Mutating an antibody Fv against a DRBM domain-containing protein

The target was a DRBM domain-containing protein from Terriglobia, possibly a single domain of it: MFRALSGFKAQCDDLSLMVVSEFDEWRVIVHGPGVLLQGSRQYGQAKAKDHALLMAKTYLEEVKGKGPQELPEPDWQPTGPEDWLVWKS

The starting Fv, numbered sequentially along each chain, was: VH: EVQLLESGPELVRLGASVKVSCKASGYTIDRYFTYWVKQSHGKSLEWIGYIHARLGVTSYNQKFKGKATLTVDKSSSTAFMHLNSLTSEDSAVYYCARIGPRPYYYTGIAYWGQGTSVTVSS VL: DIVMTQAAPSVPVTPGESVSISCRSSKSLVDSSGNNYLYWFLQRPGQSPQLLIYRASNRYSGVPDRFSGSGSGTAFTLRISKVEAEDVGVYYCMQSLNLPLTFGGGTKLDVK

A model of the two together, with the target as the first chain:
């Protein structure tokens, strides 16, 4: 029996942001070319989305060495089955 | 002024563990990635990993997964690297580091600790 | 992993001369906005690494203008014009395009 995960995804620069609901907690994932970041669990969908954006901003500024980033709220979309196969494998 | 002060030299036996500290001053340690880098005697630099306590992110070079554990204690403004199951290959100088400068121009890993020498003896 | 190669392990030089240090990457370090994620460090004897050049061609604060970086994609060069005795040490390139972050093997500048 396979279980589909509930969540939302968005694009920000070259980064893919994903927030995944697990009961009362939300996992926060940011990935891109040669990078996968998993952040602290959050306790709400809005907080998880905010945390994902903060992770993306901080990564671009501190790891990529880009100037200060002001990332607008992206267009969040529901996750689909292909999103889970990539990160579950 | 941004400063990273590492703990002193360590002489440890095979199979033991060691914990290297990196005390930050001049900034809020949990709001930056802290990088850890290994330099074996006479050899190049190896990135061990980095940690960002506020984000809850820790990333490791695959080579060091299971060997190194990175943590941050916000109250003491100190980052730690724990190395377990030490072998002679773990004898090296270990650096902590941070990107600089803020606020407008992140340029690269510019702030480095002075290094902690770890010597593993049989 | 992106492999960083510095083919010359050492380069002898006389003060006042110019020298170039090469670094190659196993993959292109340029992103979609044209930035090359290539960095140069100097490690003087007994000291921590010191950042010289960020994103291939930009001098870090306080670095003399006799240091310059060039190159793009997979081939990069650090040039030191009018070398001084204090330039002695080992020069490392590093990439930050992909994790793990990786360094070149280093090039020792042997100043007479």

Every structure and effect described here was predicted by a model, and none was tested in the laboratory.

We began with heavy R102I, which made no predicted difference. Neither the charged arginine nor the greasy isoleucine had a steady contact with the target. Heavy Y106 stopped packing against target E61 and E62, at no apparent cost, and the starting design remained the current lead.

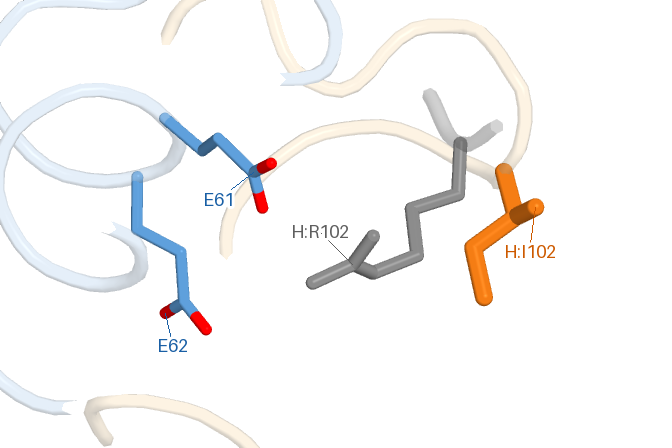
Heavy R102I with target E61 and E62, the old side chain in gray, the new in orange and target residues in blue. Throughout, dashed lines are the polar contacts of just the one model drawn; the text counts only contacts that most of the models share.

Heavy V57L + light Y37W gave a large predicted loss. Heavy V57, in CDR-H2, had rested on target L37, and light Y37, in CDR-L1, on target K64. With both enlarged, the model could no longer place the antibody reliably. Crowding was a plausible cause, though either mutation could have been responsible.

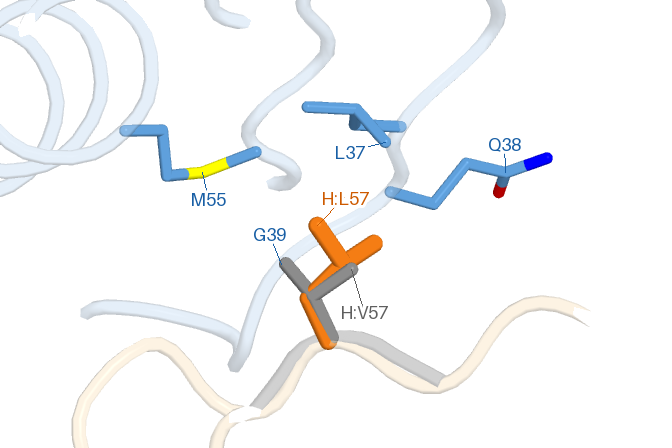
Heavy V57L, laid onto the earlier design's pose, with target L37, Q38, G39 and M55.

Next came heavy Y104D, a predicted gain. The CDR-H3 tyrosine had leaned on target P68, whereas the aspartate made no lasting contact, and heavy Y106 let go of target E62. The contacts did not explain the gain, but the ring was evidently dispensable. This variant became the current lead.

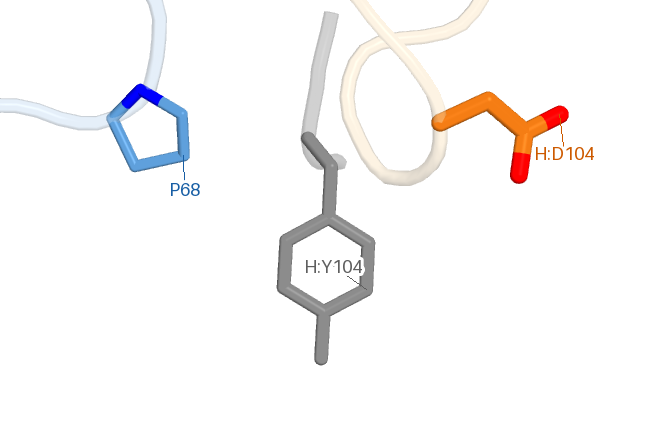
Heavy Y104D with target P68.

With light S96D + N98D, the predicted loss was large. In CDR-L3, the backbone of light S96 had hydrogen-bonded to target K64, and light N98 had lain against target G34. The variant had no dependable pose. Acids brought close to backbone carbonyls can be costly, but this pair alone could not show which site objected.

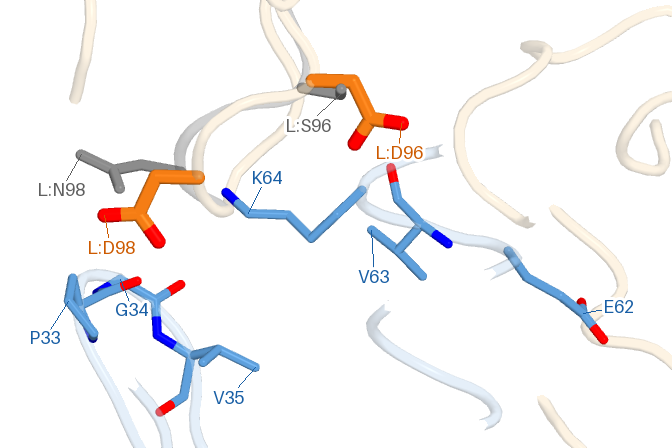
Light S96D + N98D, laid onto the earlier design's pose, with target P33 to V35 and E62 to K64.

Light Y37D produced a predicted loss. The aspartate traded the tyrosine's packing on target K64 for a salt bridge. Meanwhile light D31 lost its salt bridge to target K66, and light S32 hydrogen-bonded to that lysine instead. A ring along the lysine's hydrocarbon stem seemed to be worth more here than an opposite charge.

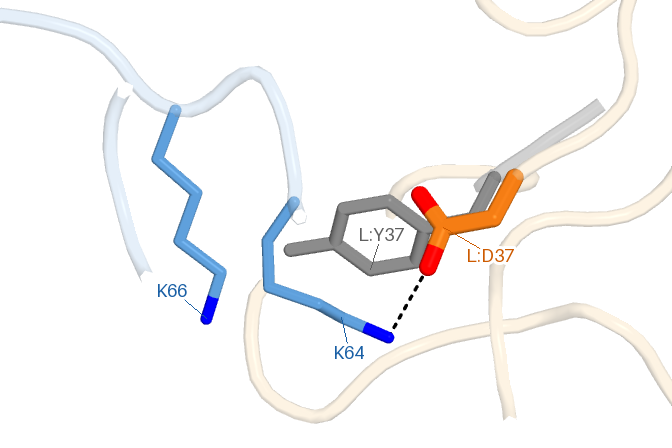
Light Y37D with target K64 and K66.

A predicted gain followed from light S33D + L99E. Light S33 had no steady partner, but the aspartate reached target K66 in a salt bridge. Light E99 kept the leucine's backbone hydrogen bond to target G34 and its packing on target V35. Nearby, light D31 paired with target K64 while approaching the like-charged target D14, and the backbones of light S96 and L97 lost their bonds to target K64. The new charge pairing offered a likely explanation, and both mutations entered the current lead.

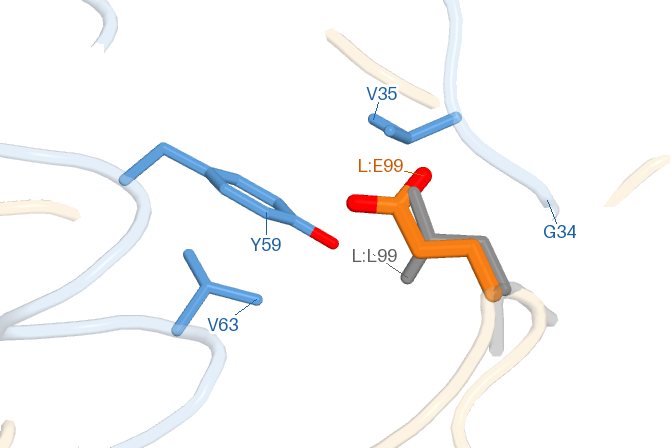
Light L99E with target G34, V35, Y59 and V63.

Heavy Y32H + light S96N also yielded a predicted gain. In CDR-H1, the histidine packed on target E62 as the tyrosine had, and added a hydrogen bond to it. Light S96 had by now been bonding to the backbone of target K64; the asparagine bonded to the backbone of target V63 and held target K64 through its own backbone. Light L97 regained its bond to that lysine, while light D31 gave up its bridge to it. Both new side chains could donate hydrogen bonds, which probably suited this oxygen-rich helix end. They were carried forward together, with the credit unassigned.

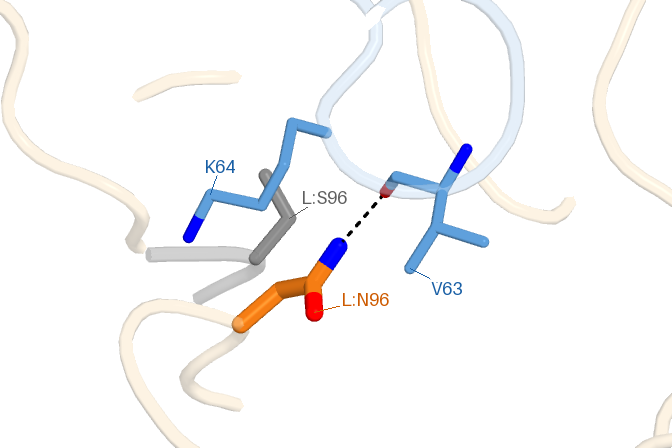
Light S96N with target V63 and K64.

Heavy Y50D + G56D brought a large predicted loss. Heavy Y50 had covered target V63, and heavy G56 had just grazed target Q38, G39 and S40. No trustworthy pose remained. A charge against a hydrophobic surface, or a side chain where glycine had fitted, could each have done the damage.

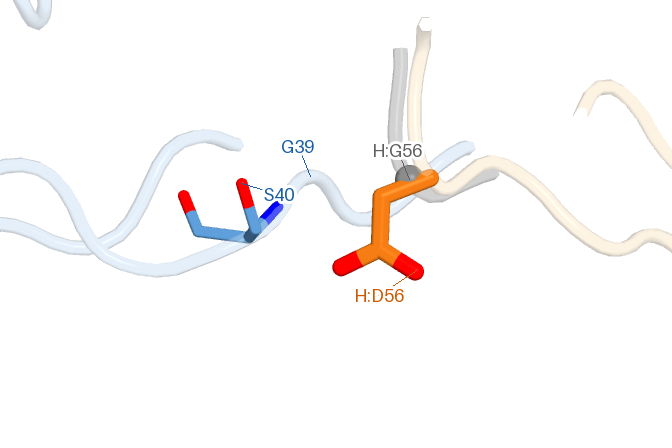
Heavy G56D with target G39 and S40.

Light N98D on its own left the prediction level, and the current lead stood. The aspartate lay against target G34 just as the asparagine had. That pointed to light S96D as the likelier culprit in the earlier pair, although the surrounding sequence had since changed.

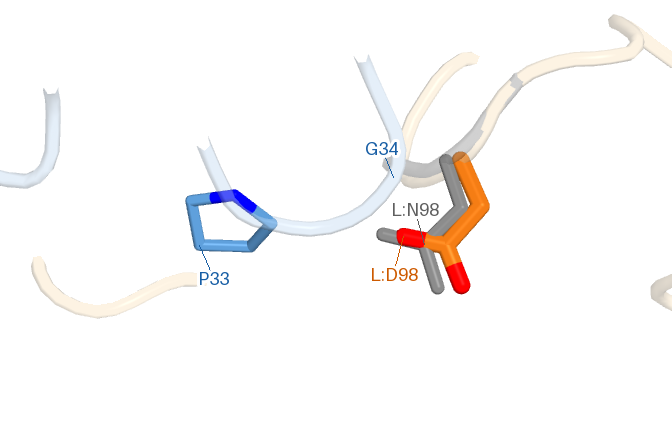
Light N98D with target P33 and G34.

Heavy I99V came out as a predicted gain. The CDR-H3 isoleucine had pressed on target E62, and the valine, one carbon smaller, only brushed it. Heavy F33 now packed on target Y59, and light R55 gained a hydrogen bond to the backbone of target K64. Less bulk may have let the helix settle closer. This became the current lead.

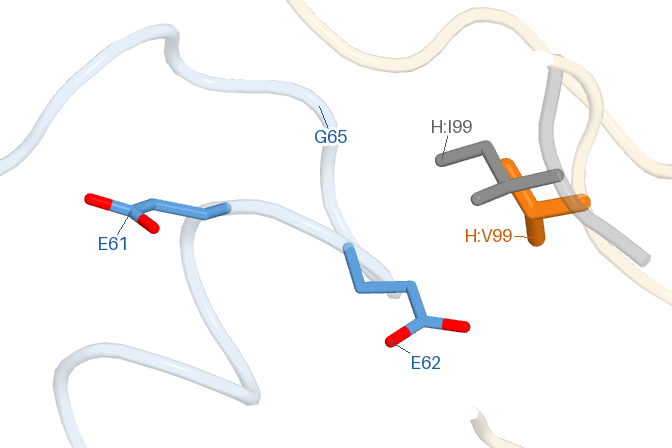
Heavy I99V with target E61, E62 and G65.

For heavy R54P, the model returned a large predicted loss. Arginine and proline alike only skimmed target S40 and H51, so direct contacts explained little. Elsewhere, heavy F33 left target Y59 and light Y37 lost a hydrogen bond to the backbone of target K64. Proline restricts the backbone and may have strained CDR-H2 beside heavy L55, which gripped the target.

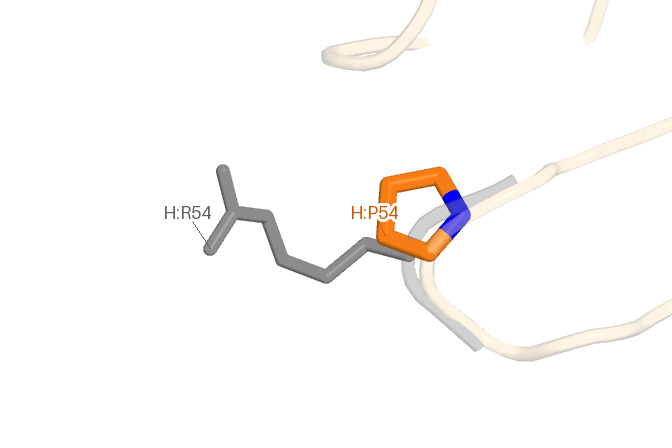
Heavy R54P, with no target residue close enough to be drawn.

Heavy R102Q was neutral in the prediction and was not kept. Like arginine and isoleucine, glutamine found no steady partner, suggesting that this side chain mattered little to the interface.

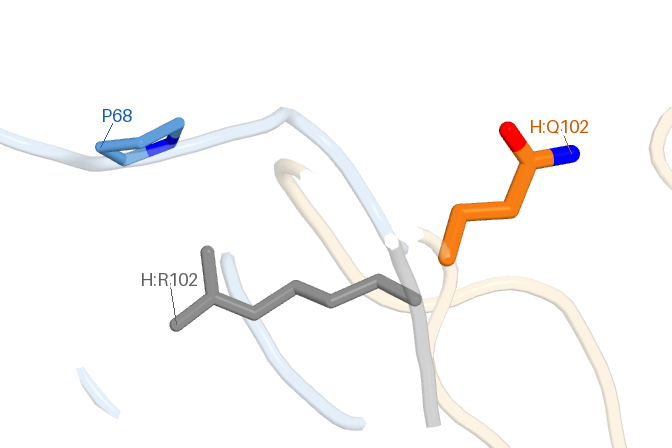
Heavy R102Q with target P68.

Heavy Y35L led to a predicted loss. The tyrosine had only lightly touched target V63, and the leucine made no steady contact. Heavy Y106 picked up packing on target G65 and G67, but light Y37 and R55 both lost their bonds to the backbone of target K64. The ring may therefore have supported the shape of the site more than its own contact suggested.

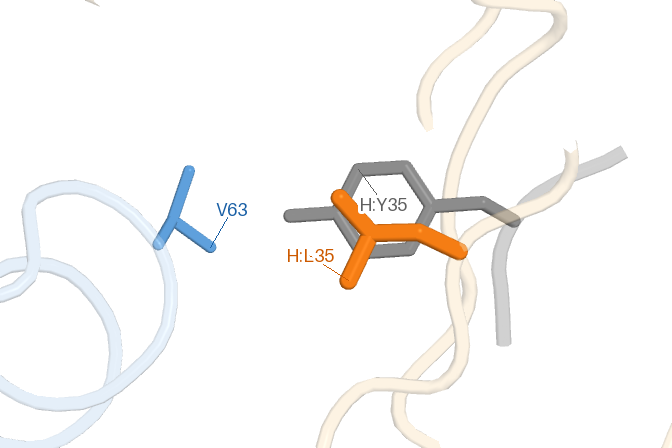
Heavy Y35L with target V63.

No predicted change came from heavy R31D + light N35D. Heavy position 31 merely grazed target E62 with either charge, and light position 35 stayed out of steady contact. Light Y37 lost its bond to target K64 and light R55 its packing on target G65, without evident penalty. Neither mutation was kept.

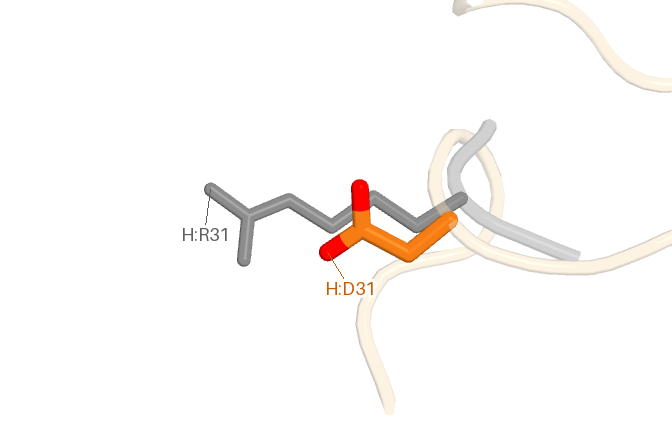
Heavy R31D, with no target residue close enough to be drawn.

Light N98D, retried now that heavy V99 was in place, again made no predicted difference. Amide and acid both rested on target G34, and the asparagine stayed.

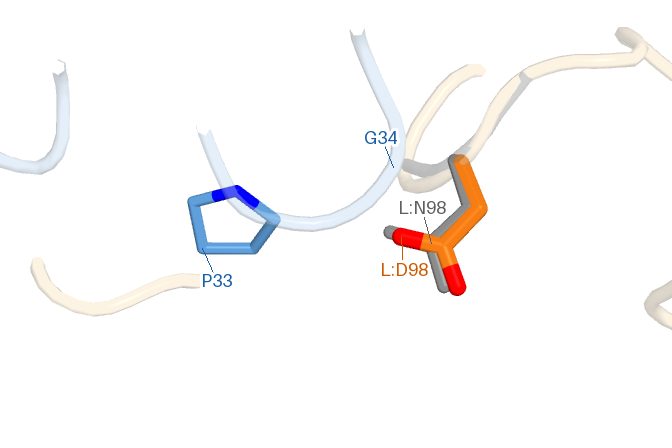
Light N98D with target P33 and G34.

Light N98D + E99L was likewise a predicted tie, leaving the current lead as it was. Light D98 still met target G34, and the restored leucine kept the backbone bond to that glycine, though not the packing on target V35. Heavy F33 and Y50 also shed some packing. Since the glutamate was dispensable here, light S33D probably supplied the earlier gain.

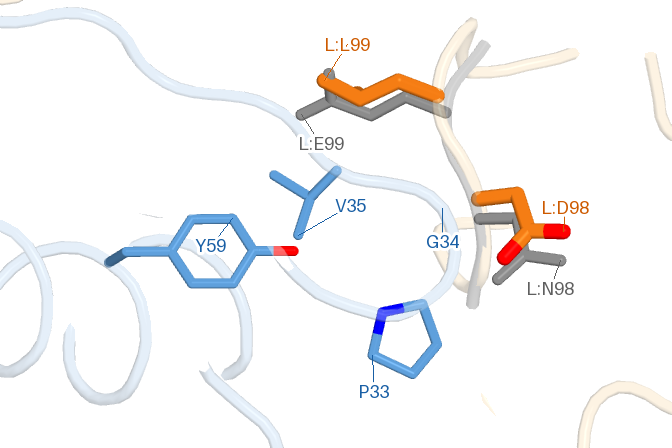
Light N98D + E99L with target P33, G34, V35 and Y59.

Light N35D alone did not move the prediction and was set aside. Neither side chain engaged the target, and heavy F33 slipped off target Y59. An extra acid in CDR-L1 apparently offered nothing without a lysine to pair with.

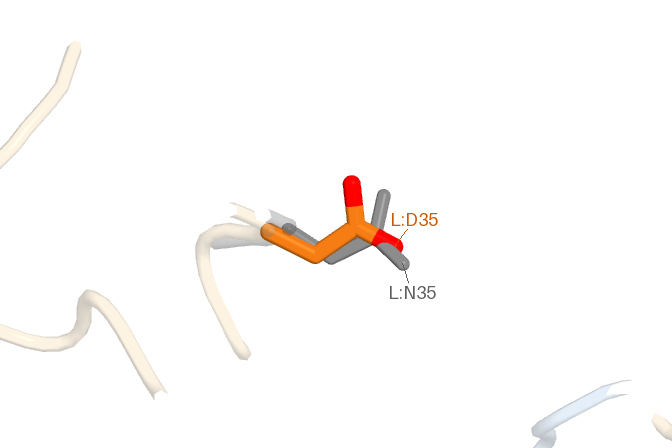
Light N35D, with no target residue close enough to be drawn.

Heavy Y50G + V99L resulted in a large predicted loss. Glycine gave up the tyrosine's packing on target L37 and V63. The leucine, larger than the valine, pressed on target E62 and V63, while heavy F33 left target Y59 and light Y37 lost its bond to target K64. An emptied hydrophobic contact and renewed crowding were both plausible causes, and this variant could not separate them.

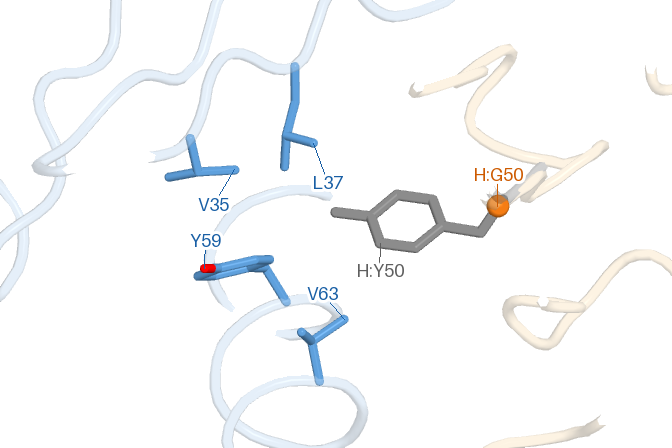
Heavy Y50G with target V35, L37, Y59 and V63.

The best design overall was thus the one reached with heavy I99V. It carried heavy Y32H + I99V + Y104D and light S33D + S96N + L99E, had a confidently modelled interface, and showed a large predicted gain over the start.

Its sequence was: VH: EVQLLESGPELVRLGASVKVSCKASGYTIDRHFTYWVKQSHGKSLEWIGYIHARLGVTSYNQKFKGKATLTVDKSSSTAFMHLNSLTSEDSAVYYCARVGPRPDYYTGIAYWGQGTSVTVSS VL: DIVMTQAAPSVPVTPGESVSISCRSSKSLVDSDGNNYLYWFLQRPGQSPQLLIYRASNRYSGVPDRFSGSGSGTAFTLRISKVEAEDVGVYYCMQNLNEPLTFGGGTKLDVK

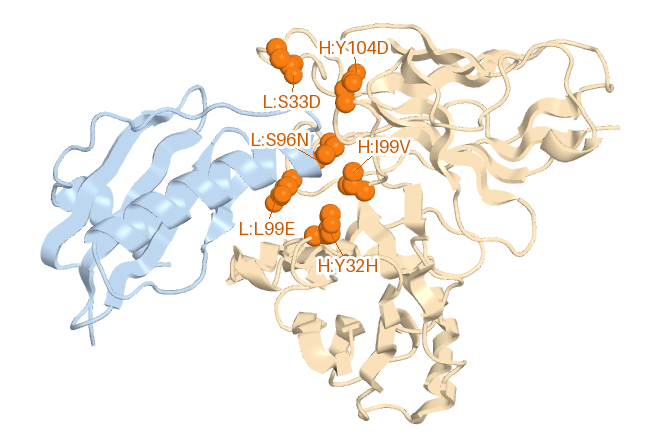
The whole final complex, with the target in pale blue, the binder in pale orange and side chains that differ from the start as orange spheres.

So what did this target want? The predictions favored hydrophobic cover for its helix and the adjacent strand. Heavy F33 lay on target T58, Y59, E62 and V63, heavy Y50 and V57 on target L37, and heavy L55 on target L54, M55 and T58, with its backbone bonded to target S40. Heavy Y106 packed on target E61 and E62. Heavy position 99 did best with a small valine, and heavy position 35 with its tyrosine.

Around the helix end, the predictions favored hydrogen-bond donors: heavy H32 for target E62, and light Y37, R55 and N96 for the backbone from target V63 to G65. The two target lysines called for different partners, the ring of light Y37 for K64 and the acids light D31 and D33 for K66. Light position 99 held target G34 through its backbone and accepted leucine or glutamate, while light 35 and 98 and heavy 31 and 102 tolerated the changes tried.

The predictions argued against proline at heavy 54, leucine at heavy 35 and aspartate at light 37. With less certainty, because the mutations came in pairs, they also discouraged removing the ring of heavy Y50, placing an acid at heavy 56 or light 96, and adding bulk at heavy 57, heavy 99 or light 37.